A single tryptophan, the only one in the target, lies toward one end of a helical surface where alanines, leucines and valines are bordered by charged side chains. The target is a bacterial homeodomain phBC6A51-type domain-containing protein, and the binder is a three-helix miniprotein of 74 residues.

Target sequence: MRLDYELAATVLAEATLEDDRTVCERHGITPRTLRNYRYRLQSDPELSLLFRERLRTLEREWANELAPAIRQAVRFLQRAAQVADPRDPRAIEAVAEALRVLSEVSMTREVLQTRLEGPPPRAN

Starting binder: SAEEERRRFERFLDRFASFYKRIVRLATGDEELARRRAERLKRAFRRAADVLVEEGGDSSPYRLLASALGARSR

Structure prediction before any mutation:
Amino acid sequence: MRLDYELAATVLAEATLEDDRTVCERHGITPRTLRNYRYRLQSDPELSLLFRERLRTLEREWANELAPAIRQAVRFLQRAAQVADPRDPRAIEAVAEALRVLSEVSMTREVLQTRLEGPPPRAN
Amino acid sequence: SAEEERRRFERFLDRFASFYKRIVRLATGDEELARRRAERLKRAFRRAADVLVEEGGDSSPYRLLASALGARSR
């Protein structure tokens, strides 16, 4: 069969950001097909170029959507802290650890957002 | 159902962790650090959700998280 460059590049880019199984199920392909795409990526410059273009687009979309996801995760953990039994140290530790991780995500997102925007393009 | 809500929660965690792994790798250039942080994220949220299911009473935290953190914004 002929390689579908658009599908392969899209799948490869999504598999960089998501679990292989999830991507394969979404596109109706097998894990073997994804492995074949990865192998081909090493030696096919047309696929490599298209993959990089798709990945850059996806990174921008994820950066744009990450702030709402972080906000919802904060609301989840705030709710968890309200419901958790304060006498249960495991609940307190679980919520505290998750909040620390989320803070790290937020800081990392800020760094990435700054790099992707470059010059200040926020003119009205 | 509770089982469907848990499945949606796990799918969200996989997406969130993969995204976090990617942005850590982009920010630091360290793929091993990125993998460790992505796994820590998944463990932390699973632990928090499991504790809340055991203690949380009437509403499932999996339902709240899955609904709020899916592909859709509010």

Every structure and binding effect here comes from computation, and none from measurement. Each round mutates the baseline, the best design so far, and is compared with it. Mutated residues always belong to the binder, and the partners they touch belong to the target.

Round 1 is L52E, in helix 2, where leucine rests against the target's Phe76 and Ala80. Following L52E, the binder is predicted to bind much less tightly. No reliable pose emerges. In these surroundings, a carboxylate probably pays to shed its water without replacing the leucine's nonpolar packing.

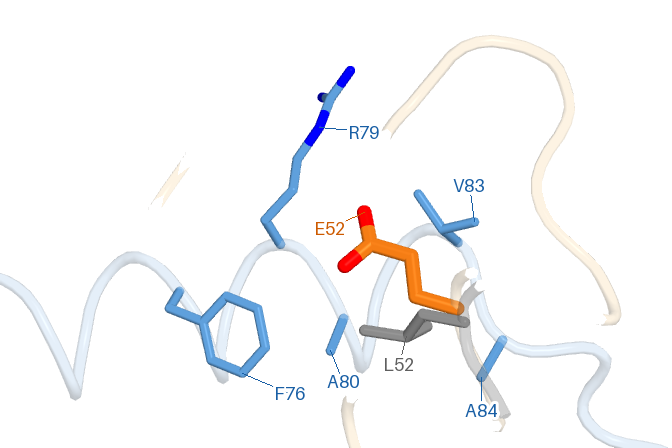
L52E laid onto the baseline pose near target Phe76 and Ala80, with the old side chain gray, the new one orange and target residues blue. Here and below, any dashes link polar atoms that lie close in one sampled model; the discussion ignores those that don't recur across predictions.

Round 2 is R11L/S18M/L41I/A44G. Arg11 has no consistent partner, Ser18 grazes Leu17 and Asp19, Leu41 meets Val101, and Ala44 meets Glu97 and Ala98. Carrying these mutations, the binder forms a far weaker predicted interaction. Its placement is uncertain. Glycine may loosen helix 2 while removing a contact, but no mutation is tested separately.

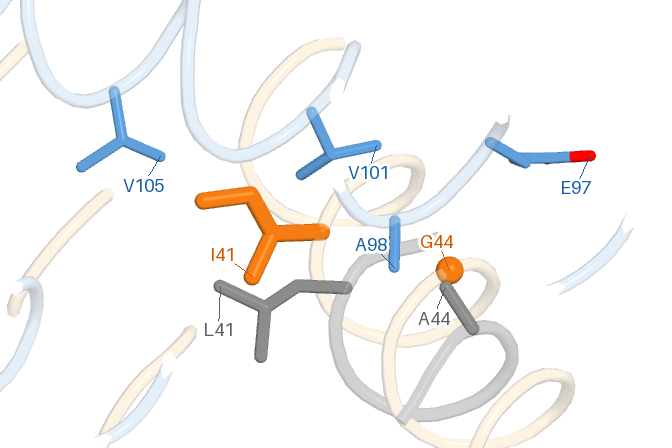
L41I and A44G with target Glu97, Ala98 and Val101.

Round 3 is F45K. This helix 2 ring sits among the target's Ala73, Phe76, Leu77 and Ala98. According to the prediction, F45K makes the binder much worse at holding the target. The model settles on no trustworthy arrangement, likely because a flexible, charged lysine cannot stand in for a ring in such a hydrophobic hollow.

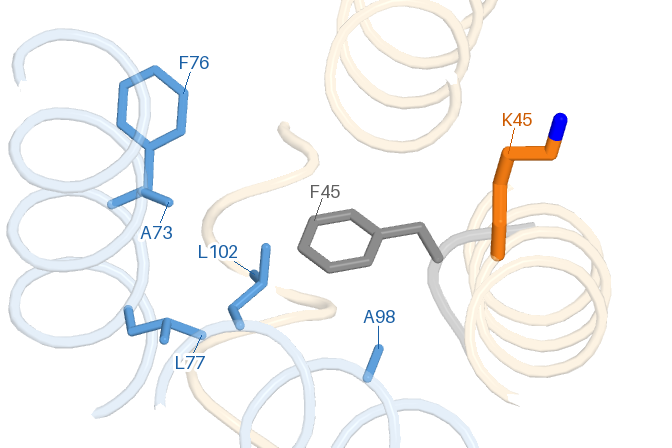
F45K with target Ala73, Phe76, Leu77 and Ala98.

Round 4 is V51S, at a helix 2 valine touching the target's Ala91. The variant behaves in the model as a severely compromised binder. Serine still reaches Ala91, so contacts alone do not explain the drop. The loss of branched, nonpolar bulk is a plausible cause.

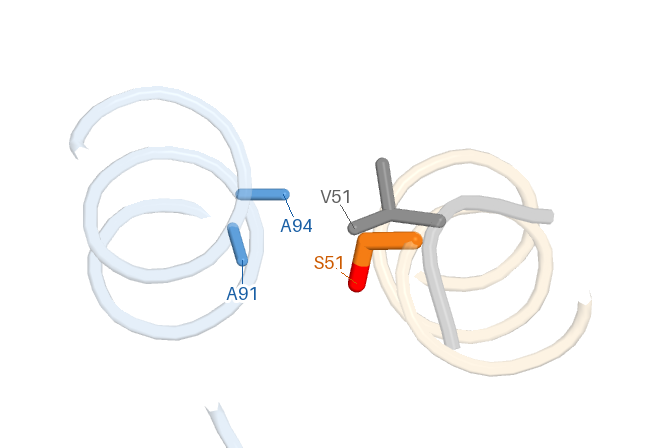
V51S, with the old binder laid onto the new pose, beside target Ala91 and Ala94.

Round 5 is Y20F/I23F/F45N/L65V. Tyr20 hydrogen-bonds to Glu104 and leans on Val105, while Ile23 meets Thr108, Arg109 and Leu112. Phe45 fills its hollow, and Leu65 touches Phe76. Judged against the baseline, the set confers greatly diminished predicted binding. No dependable pose results. Polar Asn45 is a suspect, given round 3.

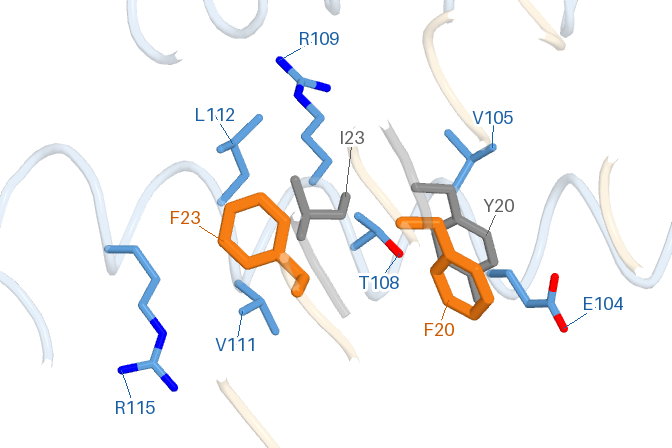
I23F and Y20F with target Glu104, Val105, Thr108 and Leu112.

Round 6 is R47E/A48N/L52Q/E55D, all in helix 2. Arg47 and Ala48 touch Ala94, Leu52 covers Phe76 and Ala80, and Glu55 hydrogen-bonds to the Asp85 backbone near the like-charged Asp88. The modelled grip loosens sharply. The complex is unresolved, perhaps because making both 48 and 52 polar leaves little to seal this nonpolar stretch.

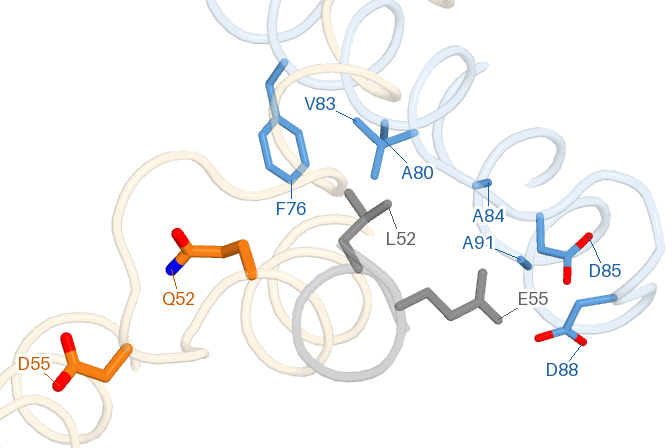
E55D and L52Q laid onto the baseline pose near target Phe76, Ala80, Asp85 and Asp88.

Round 7 is R47E/L52F, replacing the arginine on the target's Ala94 and the leucine on its Phe76 and Ala80. Following the pair, the binder is expected to bind less tightly. Glu47 gains a salt bridge to Arg90 and Phe52 extends to Val83, but the binder's Phe16 loses Val105 and its Phe45 loses Leu77. The additions may come at the cost of central packing.

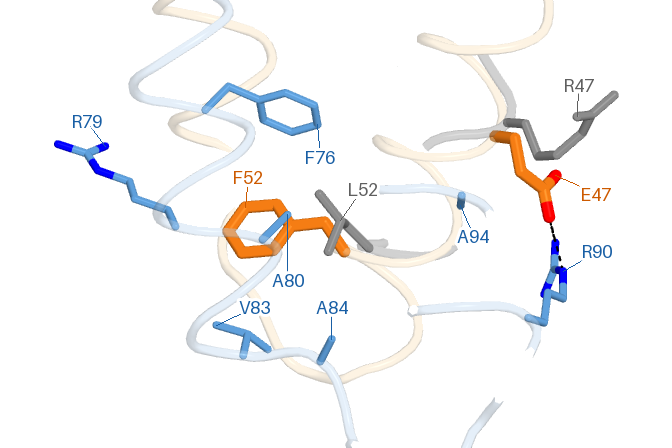
L52F and R47E with target Phe76, Ala80, Val83 and Arg90.

Round 8 is Y20F/R40E. Tyr20 hydrogen-bonds to the target's Glu104, and Arg40 forms a salt bridge with it while lying on Val101 near Arg100. With both mutations, the computed interaction is much weaker than the baseline's. There is no credible pose. Removing both partners of Glu104 and placing another acid nearby probably creates repulsion.

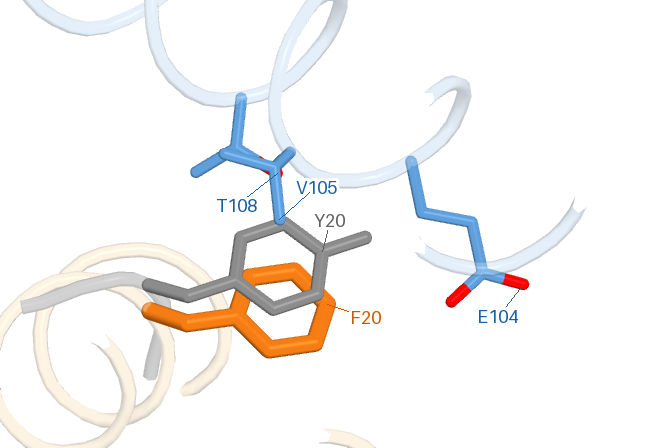
Y20F with target Glu104, Val105 and Thr108.

Round 9 is F45I/R47E/V51I/A71S. Phe45 occupies the hollow, Arg47 touches Ala94, Val51 touches Ala91, and Ala71, in a loop, has no regular partner. The prediction makes this binder worse at holding the target. Ile51 adds Arg90, but Ile45 only brushes Ala98 and Leu102, and neither Glu47 nor Ser71 holds a contact. Isoleucine may be too short for the hollow, despite being hydrophobic.

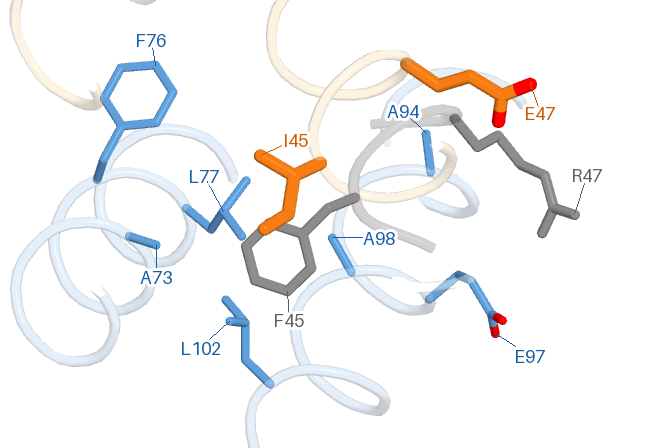
F45I and R47E with target Phe76, Leu77, Ala94 and Ala98.

Round 10 is F19D, in helix 1, where the ring lies against the target's Trp62 and Leu66. Variant F19D behaves as an improved binder in the model and becomes the baseline. Asp19 only skims Leu66. Elsewhere, the binder's Ala27 backbone gains a hydrogen bond to Arg115, and its Glu55 packs against Asp85. Local contacts do not explain the gain, though removing the ring may let the binder settle differently.

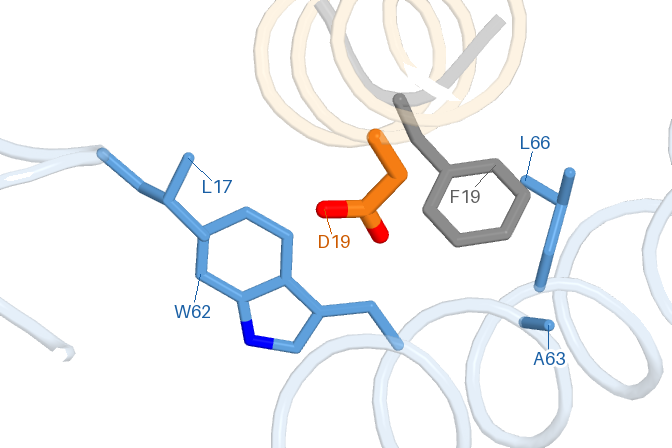
F19D with target Leu17, Trp62 and Leu66.

Round 11 is I23V/V24I/L41A/L52Y. Ile23 now meets Ala63, Thr108 and Leu112, and Val24 grazes Thr108. Leu41 covers Val101, while Leu52 meets Ala80, Val83 and Ala84. Against the baseline, predicted binding is greatly diminished. No convincing placement is found. Shrinking positions 23 and 41 while enlarging 52 could spoil the fit along both helices.

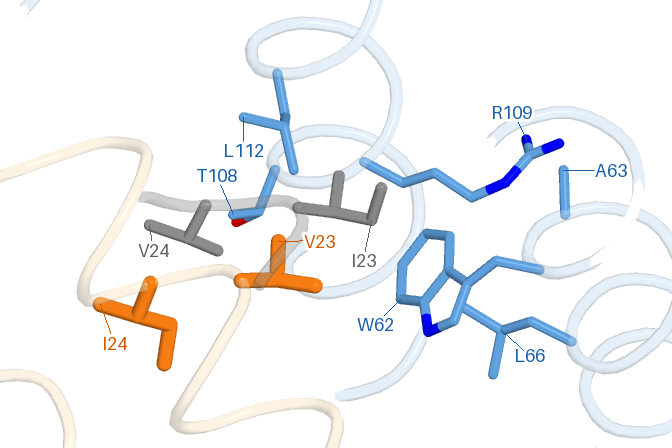
I23V and V24I with target Ala63, Thr108 and Leu112.

Round 12 is A27V/L64E. Ala27, in helix 1, hydrogen-bonds through its backbone to Arg115, and Leu64, in helix 3, lies against Arg79. The predicted grip tightens, and both mutations are carried forward. Val27 nestles against Thr108, Val111 and Leu112. Glu64 forms a salt bridge with Arg79 and a backbone hydrogen bond to Gln72. Either the added nonpolar packing or the charge pairing could account for the gain.

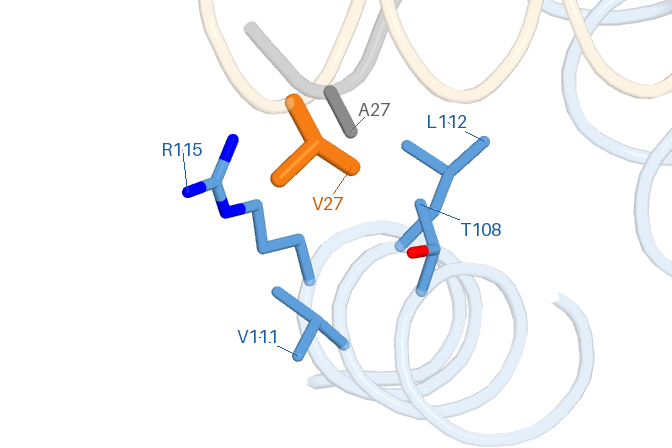
A27V with target Thr108, Val111, Leu112 and Arg115.

Round 13 is F16Y/R40I. Phe16, in helix 1, touches Leu66, Ala69, Ala73 and Val105, while Arg40 pairs with Glu97 and Glu104. Following these mutations, the binder is predicted to bind less tightly. Tyr16 keeps only Leu66 and Ala69, and Ile40 forfeits the salt bridges. A hydroxyl in a nonpolar site and a missing positive charge are both plausible costs.

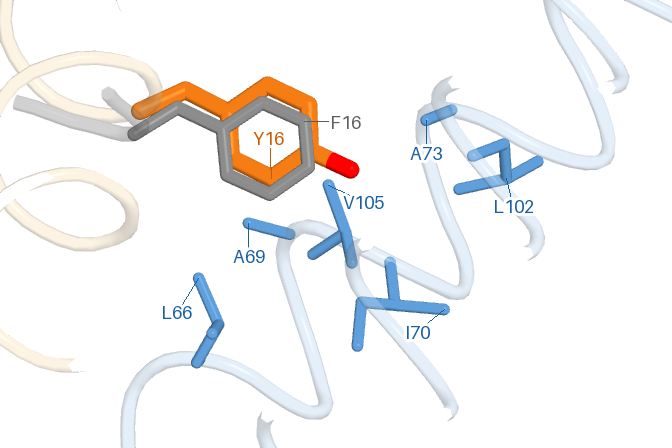
F16Y with target Leu66, Ala69, Ala73 and Val105.

Round 14 is I23L, where isoleucine now touches the target's Trp62, Thr108 and Leu112. Carrying I23L, the binder forms a predicted interaction that roughly matches the baseline's, and the mutation is not kept. Leucine retains Trp62 but turns toward Leu66 and Arg109. The binder's Asp19 gains Trp62, while its Phe16 loses Leu66 and its Arg22 loses Glu18. This looks like an even exchange.

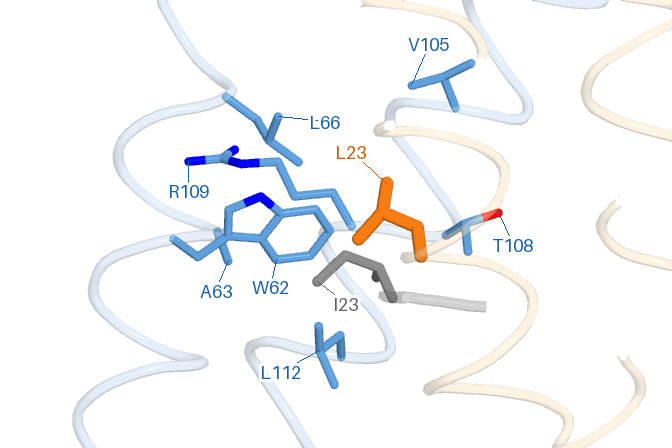
I23L with target Trp62, Leu66, Arg109 and Leu112.

Round 15 is R25T/V27Q/F45Y/L52W. Arg25 hydrogen-bonds to the Thr16 backbone and touches Leu17, Val27 sits on Thr108, Val111 and Leu112, and Phe45 and Leu52 flank Phe76. According to the prediction, the set makes the binder worse at holding the target. Thr25 loses the hydrogen bond, Gln27 trades its packing for one to the Thr108 backbone, and Tyr45 loses Leu102. Trp52 adds Arg79 and Val83, apparently too little to compensate.

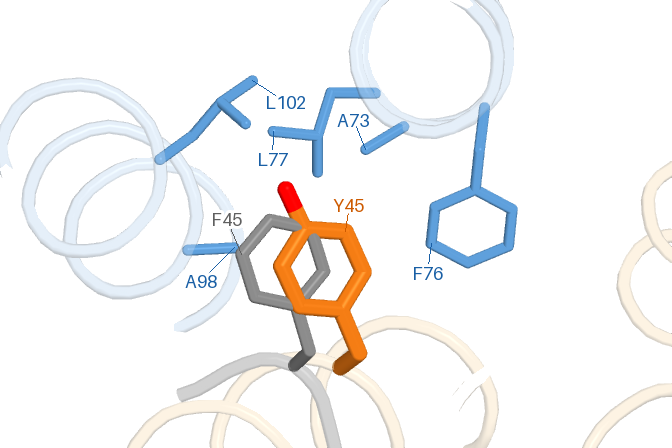
F45Y with target Phe76, Leu77, Ala98 and Leu102.

Round 16 is Y20H/R22V/V27Y/A49V. Tyr20 touches Val105 and Thr108, and Arg22 pairs with Glu18 beside Leu17 and Trp62. Val27 occupies its patch by Val111, and Ala49 meets Phe76. The variant is modelled as a badly compromised binder. Its pose is undetermined. Crowding at 27 or 49 may contribute, as may the loss of arginine.

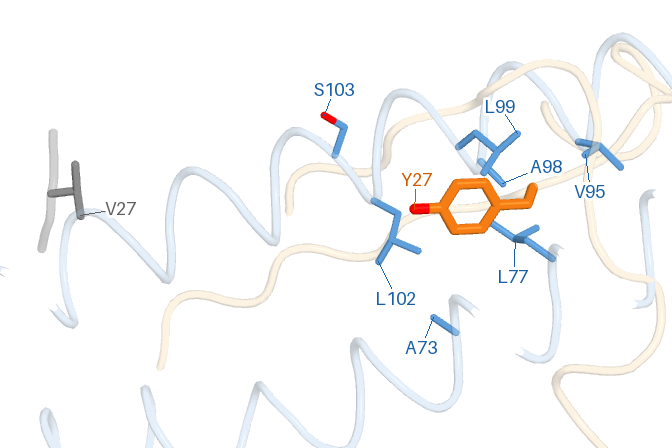
V27Y laid onto the baseline pose, with target Leu77, Ala98 and Leu102 drawn.

Round 17 is E54D/L65F. Glu54 forms a salt bridge with the target's Arg90, and Leu65 touches its Gln72 and Phe76. Judged against the baseline, the pair confers essentially no change in predicted binding and is not retained. Asp54 keeps the bridge, while Phe65 contacts Phe76 and Leu77 as the binder's Phe45 loses Leu77. Packing seems merely redistributed.

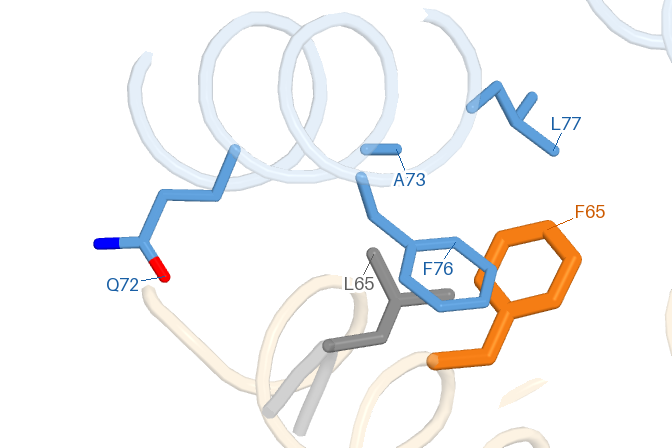
L65F with target Gln72, Phe76 and Leu77.

Round 18 is F12S/I23L/R37K/P61A. Phe12 has no stable partner, and Ile23 touches Trp62, Thr108 and Leu112. Arg37, in helix 2, grazes Glu104 and Thr108, and Pro61, in helix 3, grazes Phe76. The computed grip tightens, making this the baseline. Lys37 forms a salt bridge with Glu104, Leu23 repacks as before, and the binder's Arg72 gains Leu66. Ser12 and Ala61 add no contacts. Since I23L alone was neutral, the other mutations probably contribute, perhaps through the new bridge.

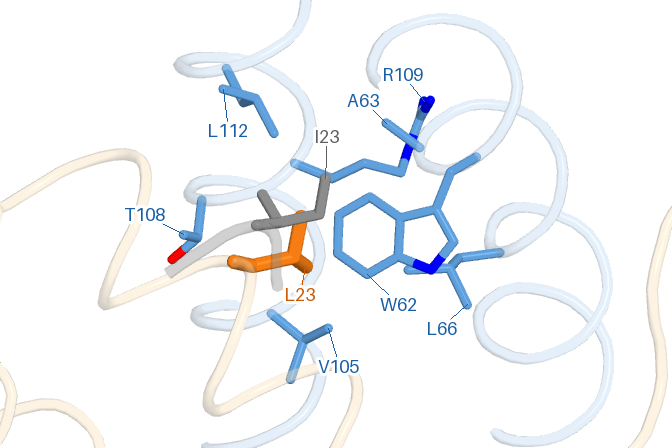
I23L with target Trp62, Leu66, Val105 and Arg109.

Round 19 is Y20D/A48L/L52E/E55R. Tyr20 touches Val105, Ala48 touches Ala94, Leu52 meets Phe76, Ala80 and Val95, and Glu55 sits near the like-charged Asp88. Following these mutations, the binder is expected to bind about as tightly as the baseline, which stands. Asp20 keeps Val105, Arg55 meets Val83, and Glu52 retains only Phe76. Leu48 reaches Phe76, Leu77 and Val95, and may supply the packing that makes L52E tolerable here, unlike in round 1.

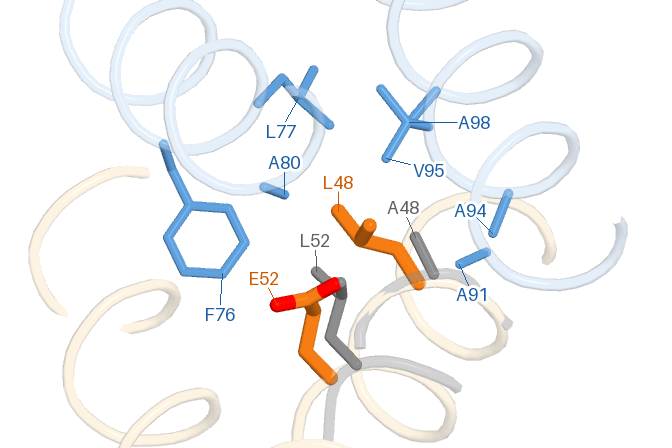
A48L and L52E with target Phe76, Leu77, Ala80 and Val95.

The best design comes from round 18 and carries F12S/F19D/I23L/A27V/R37K/P61A/L64E. It has a confidently modelled interface and is predicted to bind far better than the start.

Final binder: SAEEERRRFERSLDRFASDYKRLVRLVTGDEELARRKAERLKRAFRRAADVLVEEGGDSSAYRELASALGARSR

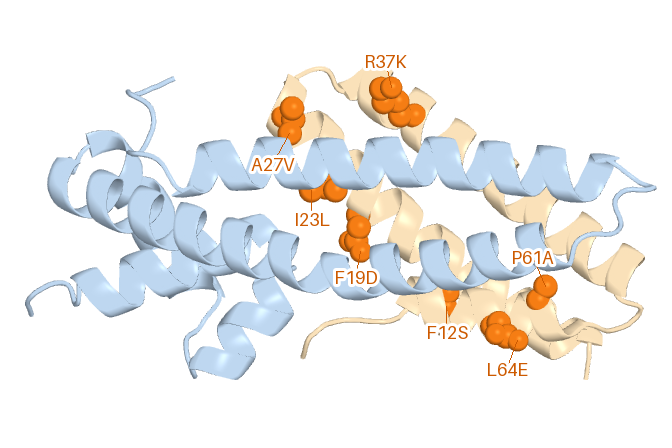
The final complex, with the target pale blue, the binder pale orange and the side chains that differ from the start as orange spheres.

The predictions favor a hydrophobic center built on the binder's Phe45, against the target's Leu77, Ala98 and Leu102, with binder Phe16 nearby on Ala69, Ile70 and Val105. Along helix 2, they favor valine at 51 over the target's Ala91 and leucine at 52 over its Phe76 and Ala80. In helix 1, leucine or isoleucine serves at 23, valine suits 27 against the target's Thr108, Val111 and Leu112, and aspartate does better than phenylalanine at 19.

Around that center, the models favor positive side chains at 37 and 40 facing the target's Glu104 and Glu97, and accept either acid at 54 opposite its Arg90. Glu64 arrived in an improved variant, but its bridge to the target's Arg79 is absent from the final model, so its role is less certain.

The predictions argue most directly against lysine at 45, serine at 51, and glutamate at 52 without compensating changes. Other replacements of Phe45, aromatics at 52 and removal of Arg40 appear only in combinations predicted to bind worse, which makes them reasons for caution without establishing individual blame.